Student: What is the starting design, and how does it sit on its target?

The target is a PadR N-terminal domain-containing transcription regulator from Euryarchaeota: MAGLWKFVSIDGKEIRLLTLFILHSLNEKPRSGYDLLKSMSERTGGGWTPSKGTIYPLLKQLEQEGLIQVSSIGKRSKTIYEITPQGKKLLYNIRKVRKESRKKFCKFRDLFLEMFGEEKTMFNELTFKIERITEEIPVEKEEQAVKVLKKCISNLKNLE

The starting design is a 75-residue minibinder: SNEFAGLSKEDKRKAAFELLGEAEERIEQAMEEFEELALKNKNSSGDSRDEIIEDHIKAFDEALEEFADILEELQ

Predicted starting complex, target first:
Amino acid sequence: MAGLWKFVSIDGKEIRLLTLFILHSLNEKPRSGYDLLKSMSERTGGGWTPSKGTIYPLLKQLEQEGLIQVSSIGKRSKTIYEITPQGKKLLYNIRKVRKESRKKFCKFRDLFLEMFGEEKTMFNELTFKIERITEEIPVEKEEQAVKVLKKCISNLKNLE
Amino acid sequence: SNEFAGLSKEDKRKAAFELLGEAEERIEQAMEEFEELALKNKNSSGDSRDEIIEDHIKAFDEALEEFADILEELQ
Repeated sequence: MAGLWKFVSIDGKEIRLLTLFILHSLNEKPRSGYDLLKSMSERTGGGWTPSKGTIYPLLKQLEQEGLIQVSSIGKRSKTIYEITPQGKKLLYNIRKVRKESRKKFCKFRDLFLEMFGEEKTMFNELTFKIERITEEIPVEKEEQAVKVLKKCISNLKNLE
Repeated sequence: SNEFAGLSKEDKRKAAFELLGEAEERIEQAMEEFEELALKNKNSSGDSRDEIIEDHIKAFDEALEEFADILEELQ
């Protein structure tokens, strides 16, 4: 329905988030529009399930813009999409800027806590430092880092 | 001059927490604006996309410096 896209274009935030999700999911592997809807529902625990009238026109738009392309025609003539090199570069650039921006904001938050965070500073400062450190951990060490964090969480829960 | 010199220590701390909230909102808005620009300029040359990235980083740094200056005045 053309009316659905009219409402979604008024809320540009939802379209932007859905676009980033589509690019992220297709960067993992080629998928159909149905697979994308199912994956989104599963990953959000049913909290966000865009309609077919929202996602399929967006997939067509992303294809026309060169960010995704048809990988194959699957069983029952189902269109399978994949991310293009242009789409991968866009996704990488957005992720890089987001990571850098988060790192810089965390440094500002550390300054704020040093200057004005008294009793709450110990927990907030440590939480923010943990966030900064985990953002810098190499991908090959992420499993080790998760293990450390899970042990930390377990120990903190024993203080309840 | 220091606009905050007449505030109590507790009032300065309250203002600093409000400033942190404002900085977080401004920074999230800046990220949303960058993402929108990046998506609109997806067909641009690599140099044009690099300029958009660099312009965003510079604007982001300037905003953080402004908030840090205010934070120092509150101290």

Tutor: Two binder helices lie along a largely helical surface. At one end, binder Leu20, Phe67 and Leu71 meet a patch formed by target Phe105, Phe108, Phe112 and Phe116. Farther along, binder Phe34, Ala38 and Ile53 cover target Ile94 and Val97. Binder Glu32, Glu35, Lys42 and Asp61 add salt bridges. All structures and binding effects here are computed, and only experiments could confirm them.

Student: What happens with binder Leu20 to Phe, Asn43 to Ser and Arg49 to His?

Tutor: This mutant ranks higher and becomes the best design so far. Phe20 keeps leucine's contacts with target Phe105, Phe108, Arg109 and Phe112, and its ring may suit those aromatic neighbors. His49 hydrogen-bonds to target Asn93, which arginine only grazed, while position 43 shifts a faint contact from target Glu65 to Gln86. No single replacement can take the credit.

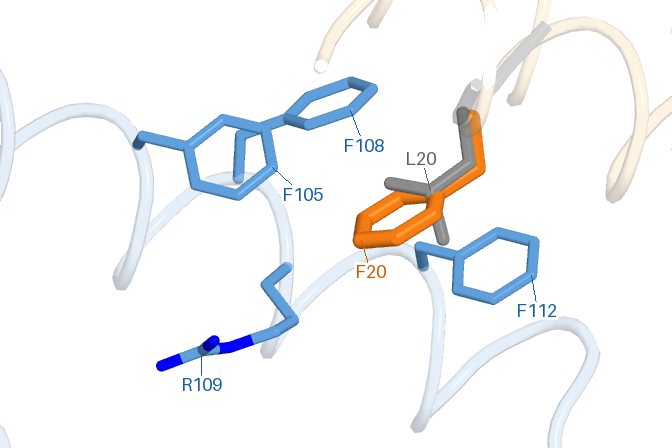
Leu20 to Phe beside target Phe105, Phe108, Arg109 and Phe112, with the old side chain gray, the new one orange and target residues blue. The close-ups each come from a single predicted structure, whose polar contacts are dashed; a bond that most other predictions lack is treated as absent in the text.

Student: Building on that, what about Asp61 to Val?

Tutor: It ranks far lower. Asp61 forms a salt bridge with target Lys104, which valine cannot do, and the mutant has no reliable binding pose. Lost charge pairing may contribute, as may valine's poor fit to helices.

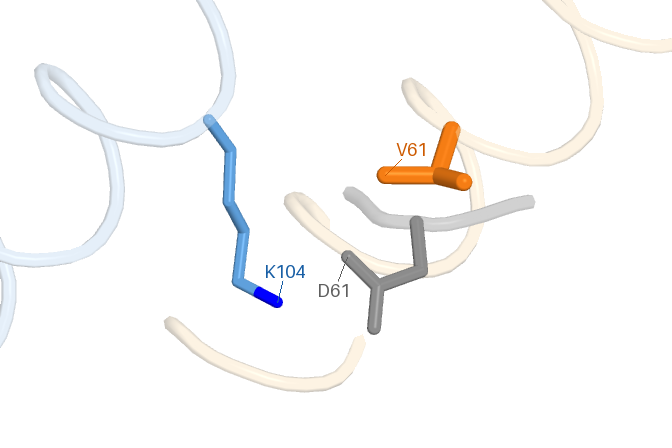
Asp61 to Val near target Lys104, with the mutant laid onto the earlier design's pose.

Student: And Arg13 to Asn, Glu32 to Arg and His49 to Phe?

Tutor: The modelled interaction gets weaker. Arg13 hydrogen-bonds to the backbone of target Phe116, whereas the shorter asparagine hardly reaches that residue. Glu32's salt bridge to target Lys13 gives way to a positive charge near target Lys13 and Arg16, which probably repels. Phe49 rests against target Leu90 and Asn93 but loses histidine's hydrogen bond.

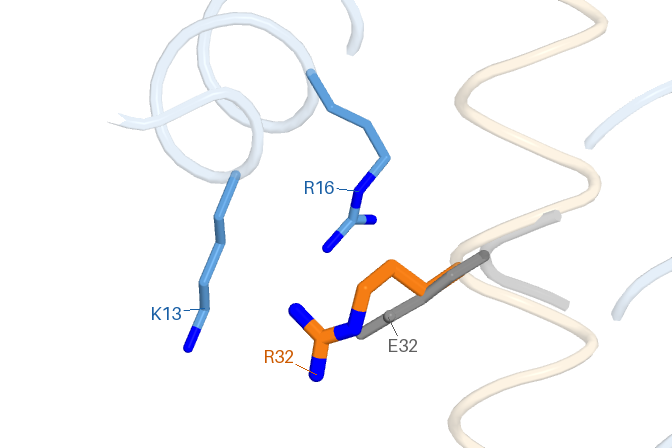
Glu32 to Arg beside target Lys13 and Arg16.

Student: How do Glu36 to Lys, Leu39 to Gln and Phe60 to Met fare?

Tutor: They are strongly disfavored by the calculation, which leaves the binder's placement uncertain. Leu39 normally contacts target Arg16, Leu90 and Ile94, and Phe60 lies against target Ser101 and Lys104. Glutamine makes a greasy contact polar, methionine removes a ring, and Lys36 puts positive charge where glutamate brushed target Arg16. Any of these could matter.

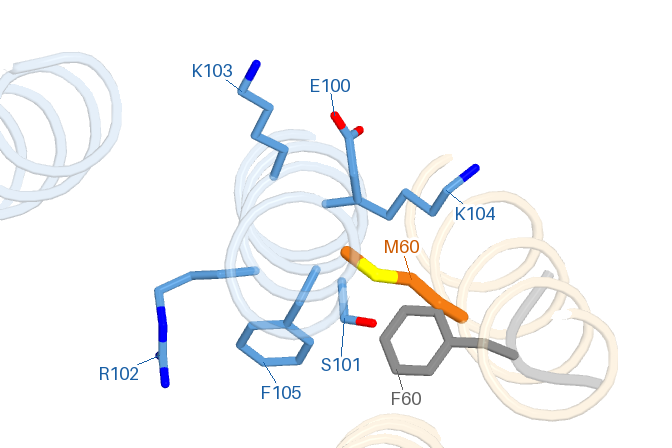
Phe60 to Met near target Ser101, Lys104 and Phe105, with the mutant superimposed on the earlier pose.

Student: What does Ala38 to Met do alone?

Tutor: It is predicted to boost binding, and joins the best design so far. Alanine touches only target Ile94, while methionine also reaches target Leu90. The longer, flexible nonpolar chain probably fills space that alanine leaves empty.

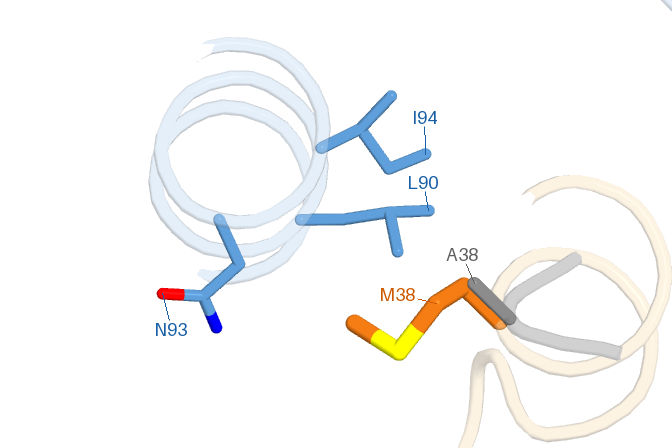
Ala38 to Met beside target Leu90, Asn93 and Ile94.

Student: With Met38 in place, what about Glu35 to Lys and Ile53 to Tyr?

Tutor: The pair badly underperforms in silico, and no dependable pose emerges. Glu35 forms salt bridges with target Arg16 and Arg98, so lysine would face like charges. Tyrosine may also crowd target Asn93 and Val97, where Ile53 sits. This mutant cannot separate the two effects.

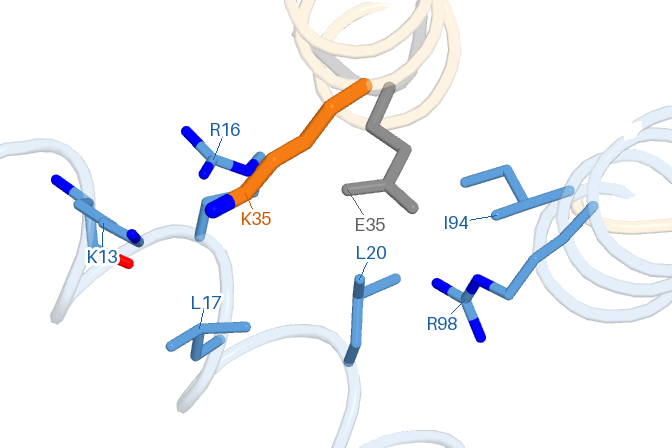
Glu35 to Lys near target Arg16, Ile94 and Arg98, with the mutant placed in the earlier pose.

Student: And Ile27 to Met with Glu35 to Tyr?

Tutor: The ranking is about level, so neither is kept. Met27 touches target Phe105 as isoleucine does. Tyr35 retains contact with target Ile94 but gives up the salt bridges, while binder Glu36 replaces Glu32 against target Arg16. Those bridges appear dispensable in this setting.

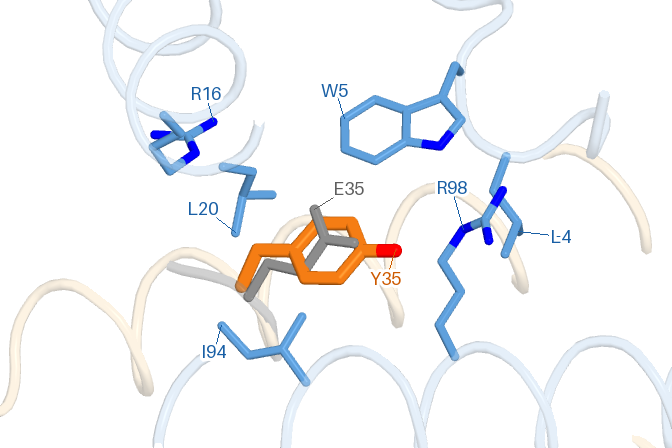
Glu35 to Tyr among target Arg16, Leu20, Ile94 and Arg98.

Student: What about Arg13 to Tyr?

Tutor: It is predicted to diminish binding sharply, with no trustworthy pose. Arg13 combines its hydrogen bond to the target Phe116 backbone with a salt bridge to target Glu118. Tyrosine, like asparagine earlier, lacks arginine's charge and flexible reach, which probably both help here.

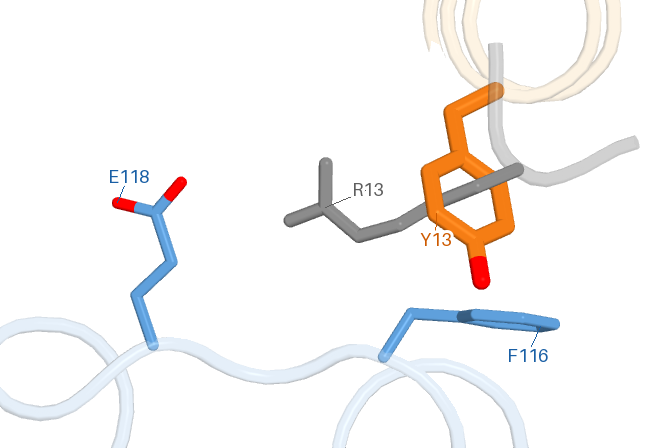
Arg13 to Tyr near target Phe116 and Glu118.

Student: How does Ile53 to Trp compare?

Tutor: It ranks much lower. Tryptophan keeps isoleucine's contact with target Val97 but loses target Asn93. Nearby, binder His56 loses both its contact with target Val97 and its hydrogen bond to target Ser101. A bulky ring seems to disturb the local fit, which could also apply to the earlier Tyr53.

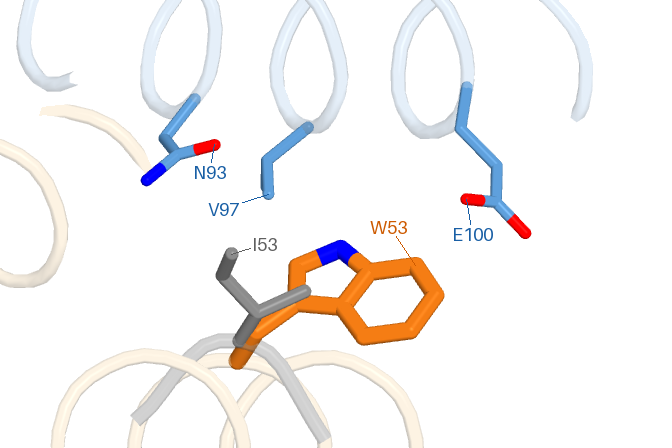
Ile53 to Trp beside target Asn93, Val97 and Glu100.

Student: What follows from Phe67 to Val and Leu74 to Lys?

Tutor: The modelled interaction gets much weaker. Val67 still touches target Phe108, with a smaller side chain, but Lys74 does not hold leucine's contact with target Phe116. Binder Arg13 also loses its backbone hydrogen bond there. New contacts with target Trp5 and Phe7 apparently do not make up for thinner coverage of the aromatic patch.

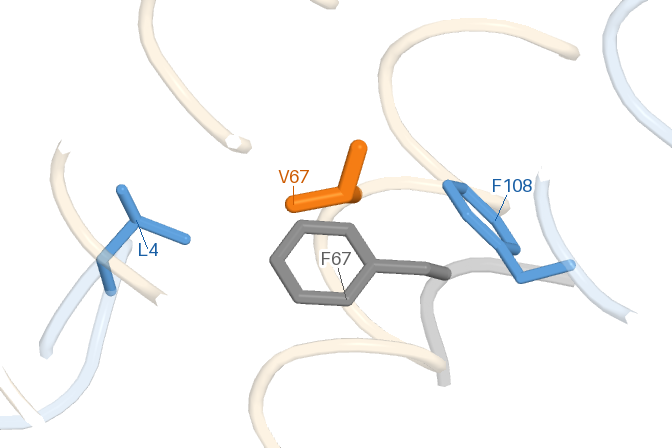
Phe67 to Val near target Leu4 and Phe108.

Student: And Phe34 to Trp?

Tutor: The calculation strongly disfavors it. Both rings lie against target Ile94 and Val97, though binder Glu35 stops resting on target Arg16, and binder Ala68 leaves target Phe108. The larger ring may shift the binder, but these contacts don't fully explain so big a drop.

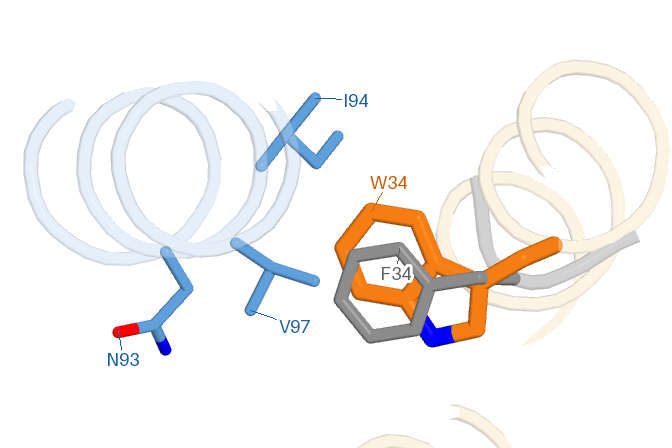
Phe34 to Trp beside target Asn93, Ile94 and Val97.

Student: What about Ile27 to Val, Phe34 to Val and Met38 to Lys?

Tutor: This mutant ranks far lower and cannot be placed with confidence. The valines shrink side chains that meet target Phe105, Ile94 and Val97, while lysine brings charge to methionine's spot against target Leu90 and Ile94. Together they probably remove too much hydrophobic surface.

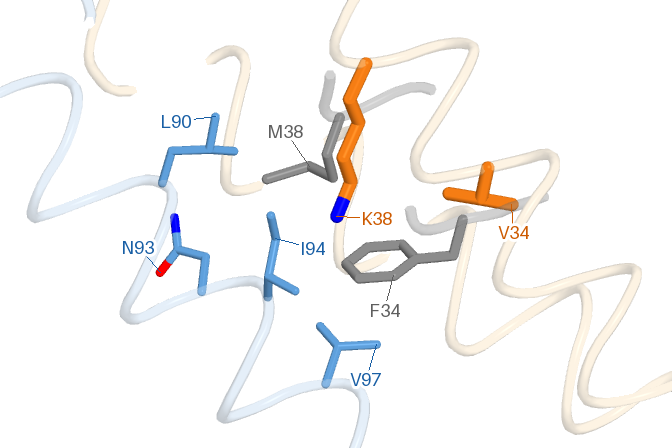
Met38 to Lys and Phe34 to Val near target Leu90, Asn93, Ile94 and Val97.

Student: How about Phe60 to Asn, Leu64 to Met and Leu71 to Ile?

Tutor: The combination underperforms in silico. Asn60 only skims target Ser101, where phenylalanine covered both it and target Lys104. Met64 also loses target Lys104, and Ile71 loses target Met115, though both stay on the aromatic patch. The second helix seems to fit less snugly.

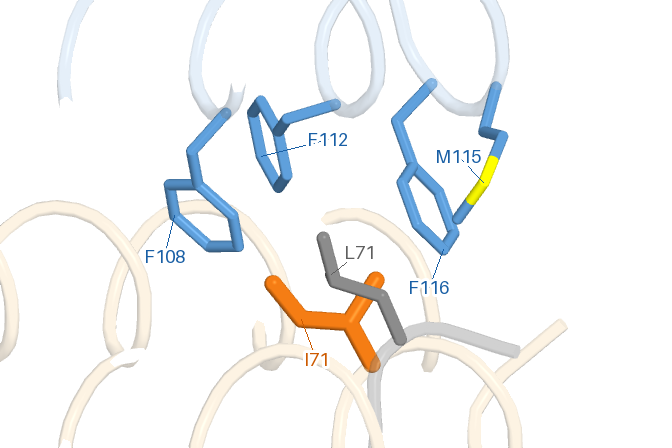
Leu71 to Ile among target Phe108, Phe112, Met115 and Phe116.

Student: And Phe17 to Leu with Phe34 to Tyr?

Tutor: Predicted binding is greatly diminished, and no convincing pose is found. Leucine removes the ring that meets target Phe112 and Phe116. Tyrosine adds a hydroxyl near nonpolar target Ile94 and Val97. Either could be responsible, though the tryptophan result also suggests little spare room at position 34.

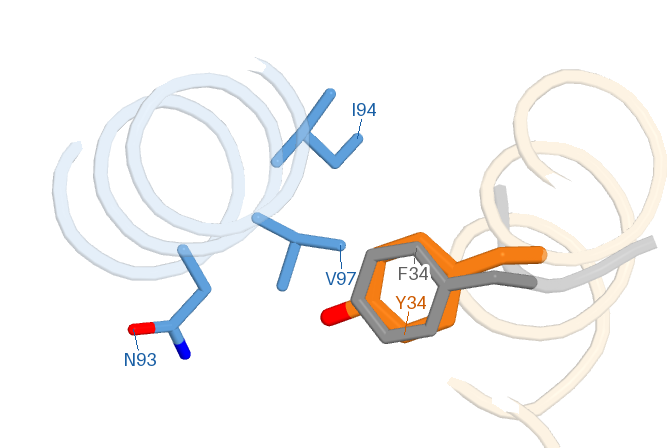
Phe34 to Tyr near target Asn93, Ile94 and Val97.

Student: What happens with Ile27 to Tyr and Lys42 to Ala?

Tutor: The pair outperforms in silico and is carried into the best design so far. Tyr27 extends beyond isoleucine's contact with target Phe105 to target Ser101 and Arg102. Ala42 gives up the salt bridge to target Glu65, but keeps contact with target Leu67 and a backbone hydrogen bond to target Gln86. Tyrosine's broader coverage may explain the gain, but neither replacement is tested alone.

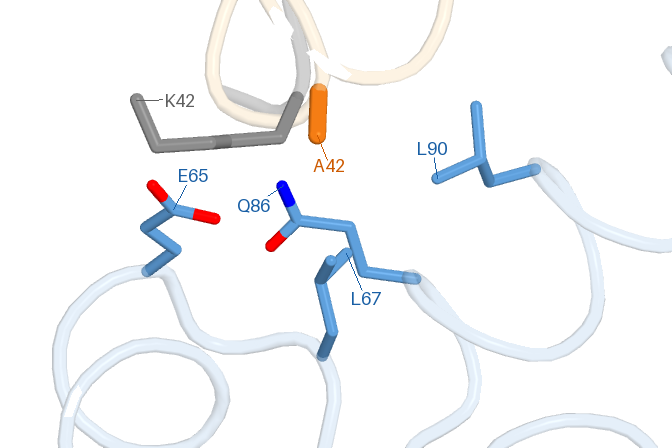
Lys42 to Ala near target Glu65, Leu67, Gln86 and Leu90.

Student: From there, what about Met31 to Leu and Glu35 to Gln?

Tutor: The calculation shows no real preference, so these are not adopted. Leu31 meets target Arg98 as methionine does. Gln35 stays against target Ile94 and trades its salt bridges for a hydrogen bond to target Arg98. Binder Glu36 now pairs with target Arg16, which may compensate.

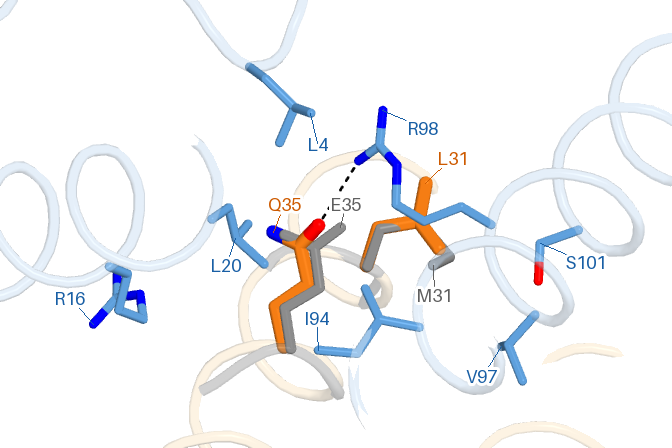
Glu35 to Gln and Met31 to Leu near target Arg16, Ile94, Val97 and Arg98.

Student: And reverting Phe20 to Leu, Met38 to Ala and Ala42 to Lys?

Tutor: The modelled interaction gets far weaker. Leu20 keeps target Phe108 and Phe112 but loses target Phe105 and Arg109, and Ala38 scarcely reaches target Leu90 and Ile94. Lys42 restores the salt bridge to target Glu65, which apparently cannot offset the lost packing. This agrees with the earlier gain from Met38 alone.

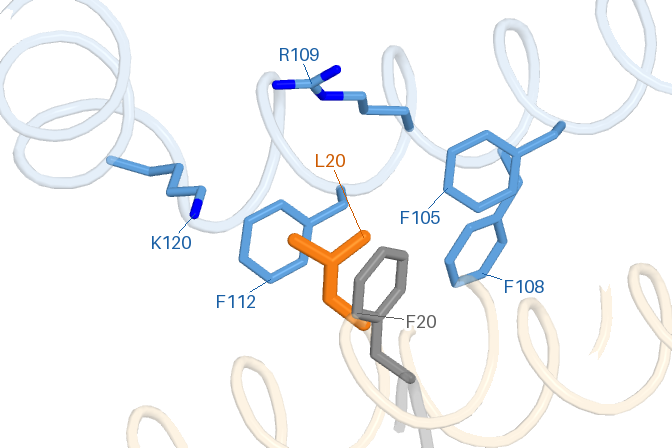
Phe20 to Leu beside target Phe105, Phe108, Arg109 and Phe112.

Student: Which design is best overall?

Tutor: The one carrying Phe20, Tyr27, Met38, Ala42, Ser43 and His49. It ranks far higher than the start, and its predicted interface is confident.

Its sequence is: SNEFAGLSKEDKRKAAFELFGEAEERYEQAMEEFEELMLKNASSSGDSHDEIIEDHIKAFDEALEEFADILEELQ

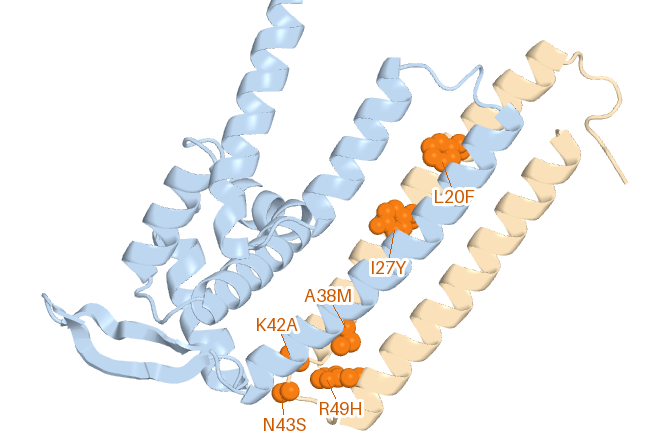
The whole final complex, with the target pale blue, the binder pale orange and side chains that differ from the start as orange spheres.

Student: So what does this target want from a binder?

Tutor: The predictions favor broad nonpolar coverage of two areas. The target's aromatic patch is served by rings at binder positions 17, 20, 27 and 67, and leucines at 64, 71 and 74, with Phe60 alongside. Target Leu90, Ile94 and Val97 seem to need a closer match in size: Phe34, Met38, Leu39 and a compact Ile53. Many of these preferences come from combined replacements, so they remain inferences.

Among polar binder residues, the predictions favor keeping Arg13 by target Phe116 and Glu118, and Asp61 by target Lys104. The salt bridges from positions 35 and 42 appear optional. They argue against larger rings at 34 and 53, against shrinking or charging the hydrophobic contacts, and, more tentatively, against positive charge at 32, 35 or 36, near target Lys13, Arg16 and Arg98.